Our target was a secreted protein from the Streptomycetaceae. The site was a patch of short strands and loops, with small hydrophobic residues and prolines lying among arginines, and the binder was an antibody Fv. Every structure here was a computer prediction, and so was every effect on binding; nothing was measured.

The target sequence: MTDGDSPAVGAAVVDGGSGRVGIVTGRQGPLVRLRPLGGGREWDANPARVRPAGRDELLSAQLAEVNARSRKPL

The starting antibody, numbered sequentially along each chain: VH: QVQLVQSGAEVKKPGASVKVSCRASGYTFTYYLIHWVRQAPGQGLEWMGWSFPYNGETNYTQKFQGRVTLTTDTSINTAYMELSRLRPDDTAVYYCARRGLWYVFGFRLDPWGQGTLVTVSS VL: QSVLTQPPSASGSPGQSVTISCTGTSNGDIDINYVSWYQHHPGKAPKLMIYEVSKRPSGVPDRFSGSKSGNTASLTVSGLQAEDEADYYCNSFDRDGAWVFGGGTKLTVL

Computed backbone of the complex, before any changes:
Amino acid sequence: MTDGDSPAVGAAVVDGGSGRVGIVTGRQGPLVRLRPLGGGREWDANPARVRPAGRDELLSAQLAEVNARSRKPL
Amino acid sequence: QVQLVQSGAEVKKPGASVKVSCRASGYTFTYYLIHWVRQAPGQGLEWMGWSFPYNGETNYTQKFQGRVTLTTDTSINTAYMELSRLRPDDTAVYYCARRGLWYVFGFRLDPWGQGTLVTVSS
Amino acid sequence: QSVLTQPPSASGSPGQSVTISCTGTSNGDIDINYVSWYQHHPGKAPKLMIYEVSKRPSGVPDRFSGSKSGNTASLTVSGLQAEDEADYYCNSFDRDGAWVFGGGTKLTVL
């Protein structure tokens, strides 16, 4: 039975398969669907390799996204 | 009622292999990982690895790399653990356990199989 | 390699409360926010008692509770009963996604 005790949607995670930090947006069958911090195409990750992002990991990924936007004019 | 039912006890000689089965019922087999955990006499629980029936992926603890093979047969909802080149210190009760739903952070093992005693002696 | 440390034993009299600790390494390799607790009577399958530190599965009595402080998770068993005599294991995962059990605590009801 599925319970709603732990909403993973909106959580910041590390996809150990790709090394990317993403935000949980849902699922595709048994796979977890993630969006990138800076926007862009979602991807589906193996749930066995997804873990919650640590505070330092999330901060580093957020800072990298801000720095990338500052250096790439539209 | 979710169940995991394991194969019966085995007695093996050093150097042989053993294959333990874990038959699942009461849930969608391909959506959940199966973990394998053992307990040697007088020891605690020791994680061995997991298999993912959806796509056949596996992960093994470094200790068992090269000796353990985890497989699944989705046509009969069954997971298998094969351990090769057995040693006397592989004597243990081997458990399968279902990992909870991943998308709600299913970091828990429930239910567990009843266990399979594997005895390795000359 | 990360380790979860439990005391090897604990005891209490019927009706009392007992708390069992589970401490991860100070470097944060173990995510203490996702600790689960398993009760294991010899000869039976382990049984999930607590997950995500403090959540109780359906069918587990509310006298079993969990908490954390710093890098230590705790299982508290109140109103001790004879059937609570068992081994108790904490479990979580390390930074590499490997699952780790504590060494186990033998709870004796006096």
């Amino acid at each position: 039975m599925t319970d709603g005790d732990s909403p993973a949607v909106g959580a910041a995670v590390v996809d150990g398969g790709s090394g990317r930090v993403g935000i949980v947006t849902g699922r595709q069958g048994p796979l977890v669907r993630l969006r990138p911090l800076g926007g862009g195409r979602e991807w589906d990750a193996n749930p066995a390799r997804v873990r919650p992002a640590g505070r330092d990991e999330l901060l580093s990924a957020q800072l990298a996204e801000v720095n990338a936007r500052s250096r790439k004019p539209l | 009622q979710v169940q995991l039912v394991q194969s019966g006890a085995e007695v093996k000689k050093p150097g042989a292999s053993v294959k333990v089965s874990c038959r699942a019922s009461g849930y969608t087999f391909t959506y959940y990982l199966i973990h394998w955990v053992r307990q040697a006499p007088g020891q605690g629980l020791e994680w061995m690895g997991w298999s993912f029936p959806y796509n056949g992926e596996t992960n093994y603890t470094q200790k068992f790399q090269g000796r353990v093979t985890l497989t699944t047969d989705t046509s009969i909802n069954t997971a298998y653990m094969e351990l090769s080149r057995l040693r006397p210190d592989d004597t243990a009760v081997y458990y399968c356990a279902r990992r909870g739903l991943w998308y709600v952070f299913g970091f828990r093992l429930d239910p567990w199989g009843q266990g399979t005693l594997v005895t390795v002696s000359s | 390699q990360s380790v979860l440390t439990q005391p090897p034993s604990a005891s209490g009299s019927p009706g009392q409360s007992v708390t069992i600790s589970c401490t991860g390494t100070s470097n944060g390799d173990i995510d203490i926010n996702y600790v689960s607790w398993y009760q294991h009577h010899p000869g039976k399958a382990p049984k999930l008692m607590i997950y995500e530190v403090s959540k109780r599965p359906s069918g587990v009595p509310d006298r079993f509770s969990g908490s954390k402080s710093g890098n230590t998770a705790s299982l508290t068993v109140s109103g001790l009963q004879a059937e609570d005599e068992a081994d108790y294991y904490c479990n979580s995962f390390d930074r590499d996604g490997a699952w780790v059990f504590g060494g186990g605590t033998k709870l004796t009801v006096l």

At the outset, heavy CDR-H1 and CDR-H2 covered target G29 to L31 and N46 to R49. Heavy F105 lay against target A11 and V13, and joined heavy F107, light Y34 and light F93 around target P52. Each mutant was built on the best design so far, which I'll call the working design.

We began with heavy E57D and G100D, which yielded a binder predicted to grip the target about as firmly as the start. The pose shifted, but the shorter aspartate kept the hydrogen bond to target N46 and the salt bridge with R49. Heavy position 100 made no steady contact either way. Neither substitution was kept.

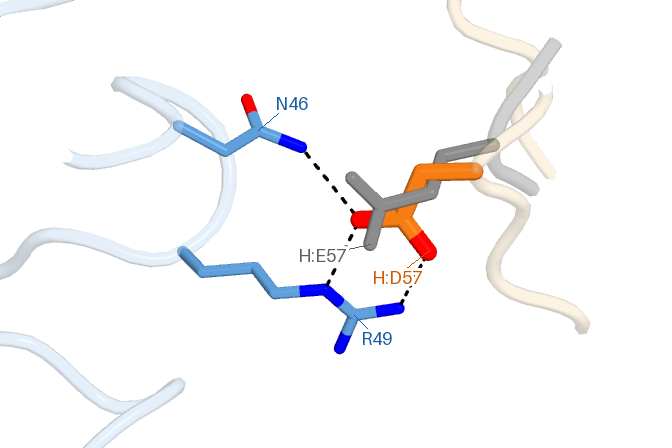
Heavy E57D near target N46 and R49, with the old side chain gray, the new one orange and target residues blue. Only one of the repeated predictions is pictured each time, with dashes for its possible hydrogen bonds; only those that persist from model to model count as bonds in the text.

For heavy W102M with light R95L, predicted binding weakened. The tryptophan had rested on target P47, and the arginine had made a backbone hydrogen bond to target R51. The mutant had no reliable pose, so we couldn't tell what replaced those contacts.

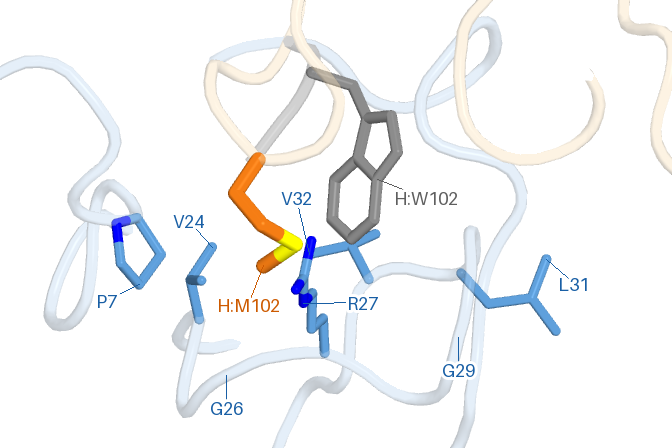
Heavy W102M, with target P7, V24, L31 and V32.

With heavy Y103E and light D31E, the antibody was expected to associate about as readily as before. Heavy Y103 had no steady partner, and the glutamate only grazed target D3, D5 and S6. Light position 31 lost a faint touch on target P52. Little was exchanged, and we kept the starting design.

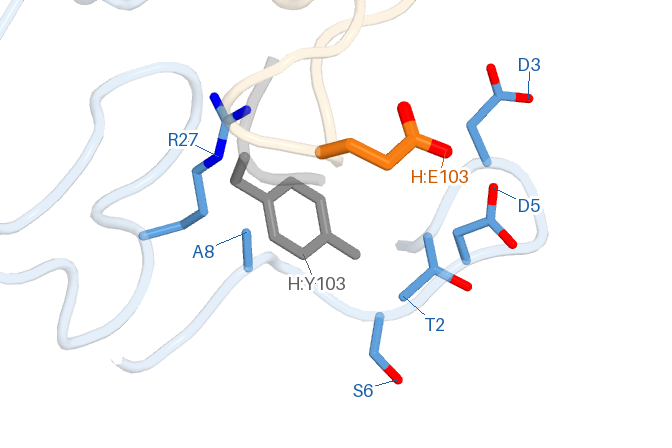
Heavy Y103E, with target D3, D5 and S6.

Heavy W102M and Y103F with light R95L gave a far looser predicted grip. This again altered the residues meeting target P47 and R51, and also removed a hydroxyl that had no steady partner. Without a trustworthy pose, the size of the drop went unexplained.

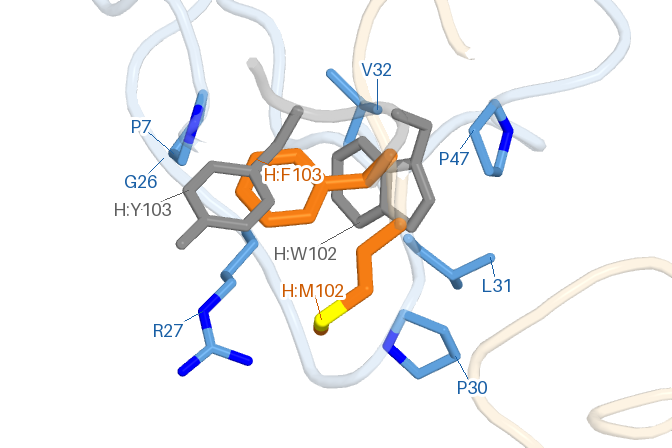
Heavy W102M and Y103F, with target P7, R27, V32 and P47.

For heavy E57D with Y103F, predicted binding strengthened. The aspartate held on to target N46 and R49, while the phenylalanine settled against target V13, V24 and V50, where tyrosine had made no steady contact. A ring without a hydroxyl plausibly suited those valines, though neither substitution was tested alone. This became the working design.

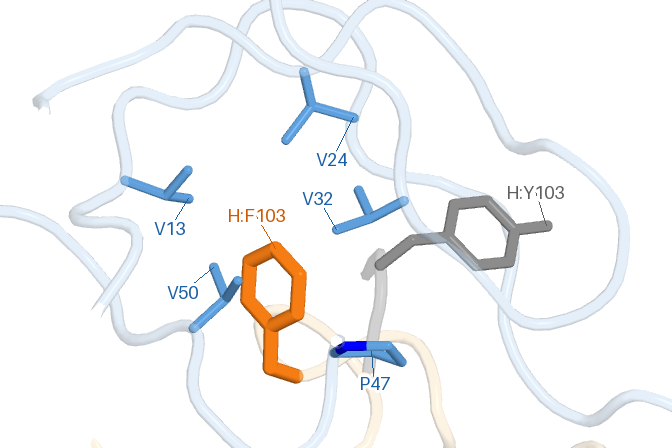
Heavy Y103F near target V13, V24 and V50, with the old binder laid onto the new pose.

Heavy F105L with G106A was expected to associate less readily than that design. The phenylalanine, by now against target D5, gave way to a leucine against P52, and the alanine found no partner. Losing the broad ring, or the glycine's flexibility, may have cost the loop its fit.

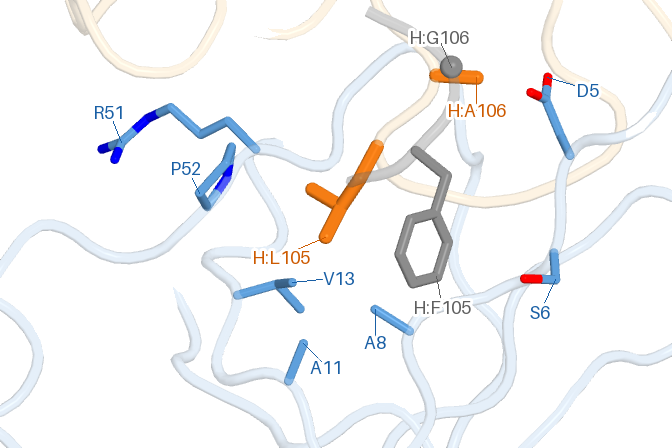
Heavy F105L and G106A, with target D5, A11, V13 and P52.

Heavy Y31D with light F93D produced a binder modelled to hold on far less firmly. The tyrosine had covered target G29 and P30, and the phenylalanine target P52. No dependable pose emerged, but charged carboxylates would be poor replacements for rings stacked against prolines.

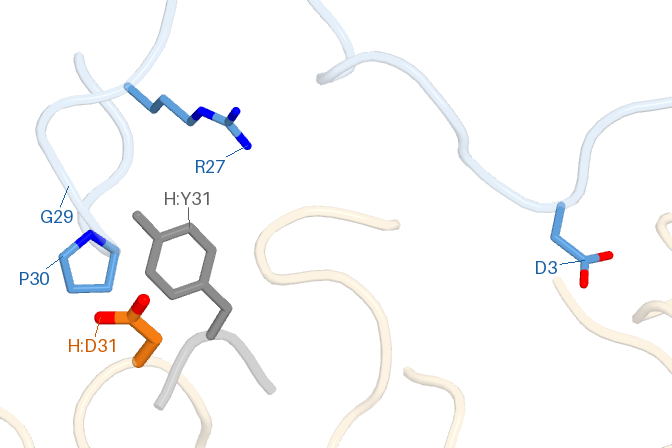
Heavy Y31D, with target R27, G29 and P30.

With heavy W102M and light D31N and D94N, computed binding grew stronger. The methionine gave up the tryptophan's packing on target P7 and V32, and neither asparagine made steady contact. Heavy F105, however, moved from target D5 back to A11 and P52. That more hydrophobic seat may have helped, as may shedding two negative charges against an acidic target. We carried all three forward.

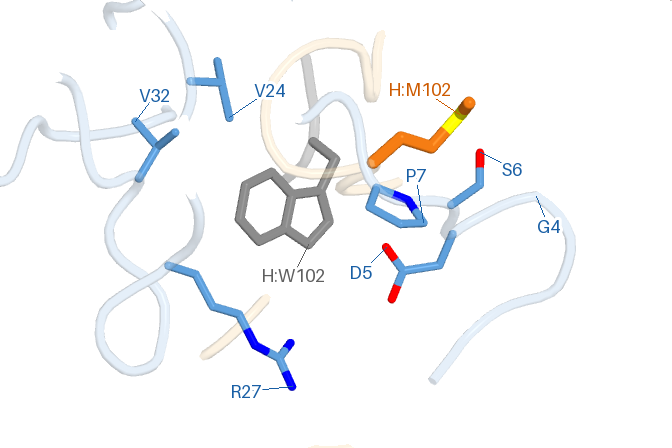
Heavy W102M, with target P7, V24 and V32.

Heavy Y31H with light Y34D was predicted to associate far less readily. Heavy Y31 had spanned target R27, G29 and P30, whereas histidine reached only P30. Light position 34 let go of target P52, and so did heavy F107. Both proline patches had lost aromatic cover, a likely reason for the drop.

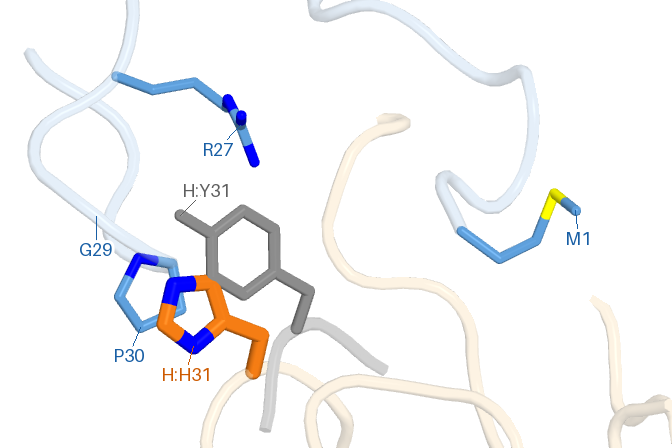
Heavy Y31H, with target R27, G29 and P30.

Heavy Y31W, Y54W and R98M yielded a much weaker predicted grip. The tryptophans kept the contacts with target G29, P30 and L31, though position 31 no longer reached R27. The methionine lost a glancing touch on target T2. Such modest changes hardly explained the result; perhaps the arginine had supported the base of CDR-H3.

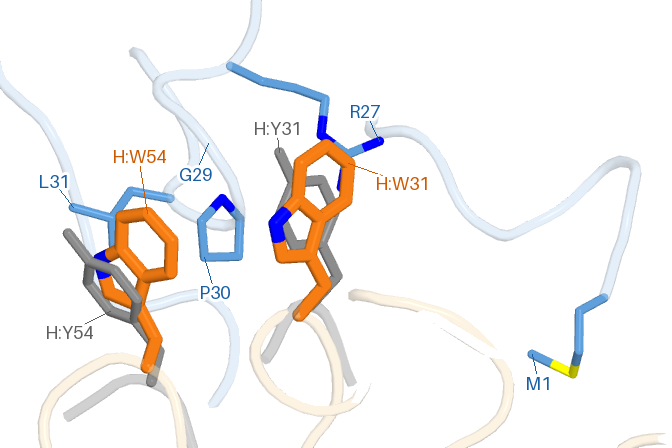
Heavy Y31W and Y54W, with target R27, G29, P30 and L31.

For heavy Y32S with light R95L, expected binding strength fell. Leucine still lay against target R51 and removed a close pairing of positive charges, which should be welcome. But serine lost the tyrosine's hydrogen bond to target D5, presumably being too short to reach.

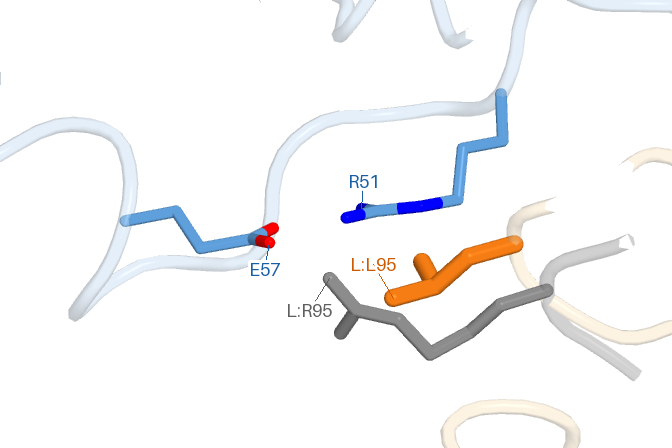
Light R95L, with target R51 and E57.

Light Y34G with S58G was modelled to associate far less readily. The serine had merely brushed target D3, but the tyrosine had packed against target P52. With glycine in its place that contact vanished, heavy F107 also left P52, and heavy F105 left target A8 and A11. The tyrosine seemed to brace a whole cluster of rings.

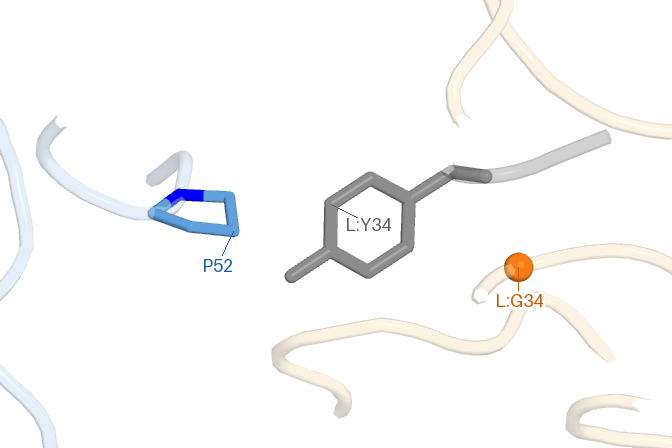
Light Y34G, with target P52.

Heavy Y32S with light I30V and R95L gave a binder predicted to grip less firmly than the working design. Light position 30 had no steady contact before or after. The leucine both packed against target R51 and made a backbone hydrogen bond to it, yet heavy position 32 again lost its bond to target D5, the likelier cost.

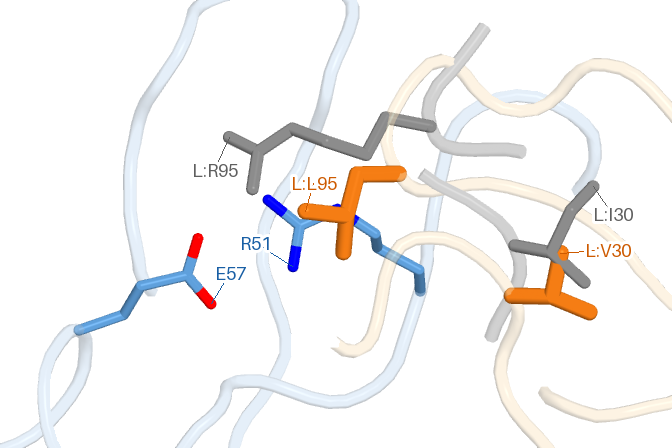
Light R95L and I30V, with target R51 and E57.

For heavy L101I with light D96Q, predicted binding stayed about level. Heavy position 101 traded a slight touch on target D5 for one on D3, and light position 96 stopped grazing target R49. Heavy F105 slipped off target P52 without apparent penalty. The working design stood.

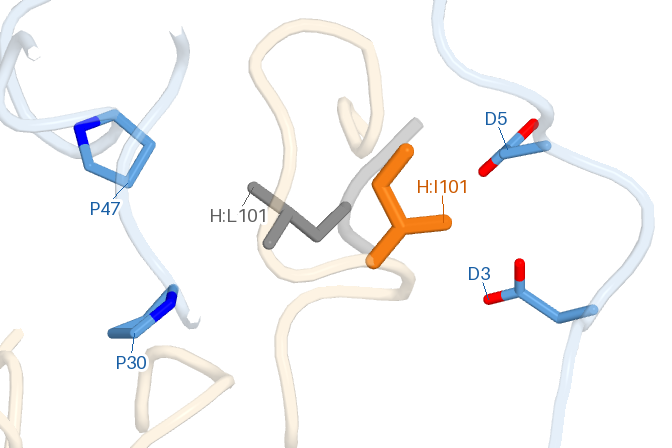
Heavy L101I, with target D3 and D5.

With heavy G106A and light N33D and N94D, the antibody was expected to associate much less readily. The alanine now skimmed target D5, light D94 skimmed target R51, and light D33 had no steady partner. Light E52 also came close to target D5, acid against acid. Added negative charge or a stiffer CDR-H3 could each have contributed.

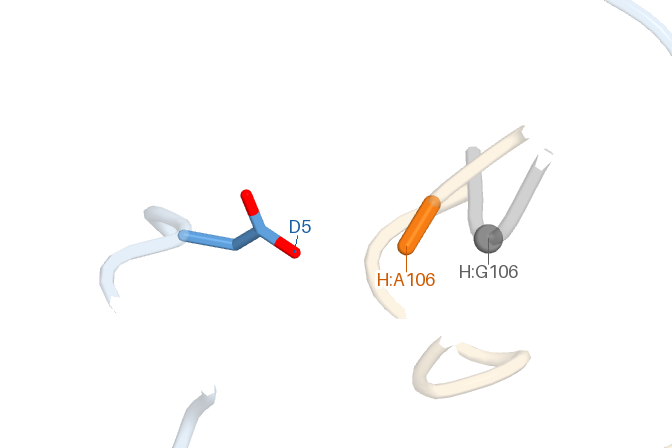
Heavy G106A, with target D5.

Heavy R108Y with light R95L yielded a firmer predicted grip. The heavy-chain arginine had only hovered by target D3, G4 and D5, whereas tyrosine packed against D5 and hydrogen-bonded to it. The leucine removed the like-charge pairing with target R51. Heavy M102 gained target V32 and V50, and heavy F103 gained V9, suggesting a better-seated loop. The pair joined the working design.

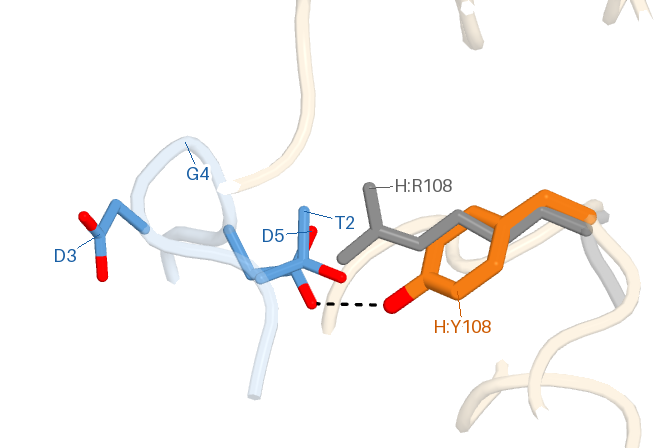
Heavy R108Y, with target D3, G4 and D5.

For heavy D57W with M102W, computed binding dropped sharply, and no credible pose remained. Tryptophan could not replace the aspartate's salt bridge with target R49, and it put the hydrogen bond to N46 at risk. The flexible methionine had by now nestled among target V13, V32, P47 and V50, where a rigid ring may no longer have fitted.

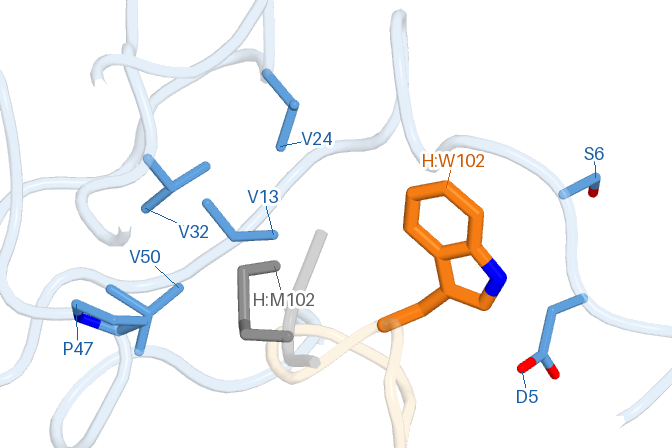
Heavy M102W near target V13, V32, P47 and V50, with the mutant laid onto the earlier design's pose.

Heavy Y108F with light F93Y and L95F was predicted to associate far less readily. Without its hydroxyl, heavy position 108 lost target D5 altogether. Light position 93 swung from target P52 to R51, where light F95 also packed. The pose shifted, and heavy M102 and F103 lost target V32 and V9, respectively. Packing on R51 apparently could not make up for those losses.

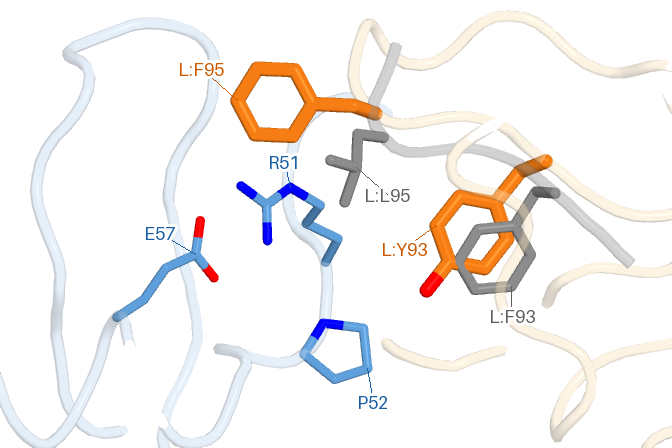
Light F93Y and L95F, with target R51, P52 and E57.

The best design overall therefore carried heavy E57D, W102M, Y103F and R108Y, with light D31N, D94N and R95L. It was predicted to bind far better than the start, through a confidently modelled interface.

Its sequence: VH: QVQLVQSGAEVKKPGASVKVSCRASGYTFTYYLIHWVRQAPGQGLEWMGWSFPYNGDTNYTQKFQGRVTLTTDTSINTAYMELSRLRPDDTAVYYCARRGLMFVFGFYLDPWGQGTLVTVSS VL: QSVLTQPPSASGSPGQSVTISCTGTSNGDININYVSWYQHHPGKAPKLMIYEVSKRPSGVPDRFSGSKSGNTASLTVSGLQAEDEADYYCNSFNLDGAWVFGGGTKLTVL

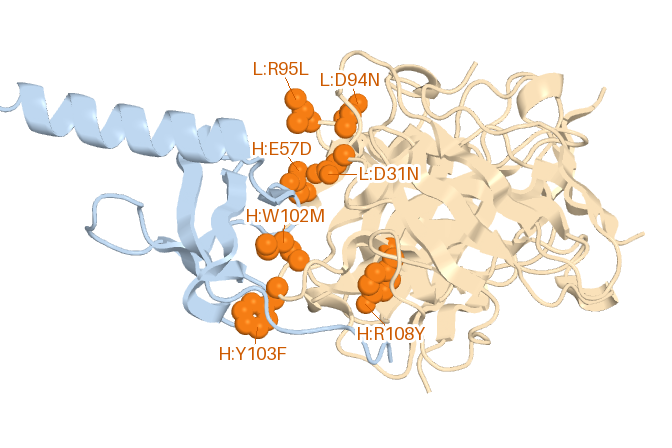
The whole final complex, with the target pale blue, the binder pale orange and side chains that differ from the start as orange spheres.

So what did this target want? The predictions favored hydrophobic CDR-H3 side chains on its valine-rich face: heavy M102 on target V13, V32 and V50, heavy F103 on P7, V9 and V24, and heavy F105 on A11 and V13. They favored aromatic rings over its prolines, with heavy Y31 and Y54 at target P30, heavy F52 at P47, and heavy F105 and F107 with light Y34 and F93 at P52. Two polar anchors completed the picture: an acid at heavy 57 for target N46 and R49, and tyrosine hydroxyls for target D5, supplied in the final model by heavy Y108 and light Y51.

The predictions argued against shrinking or charging those rings, removing tyrosines that bonded to target D5, replacing heavy G106 with alanine, and adding acids at light 33 and 94, although every substitution was tested in company. That company mattered: heavy W102M and light R95L lowered predicted binding together in the starting antibody, yet both ended up in the best design.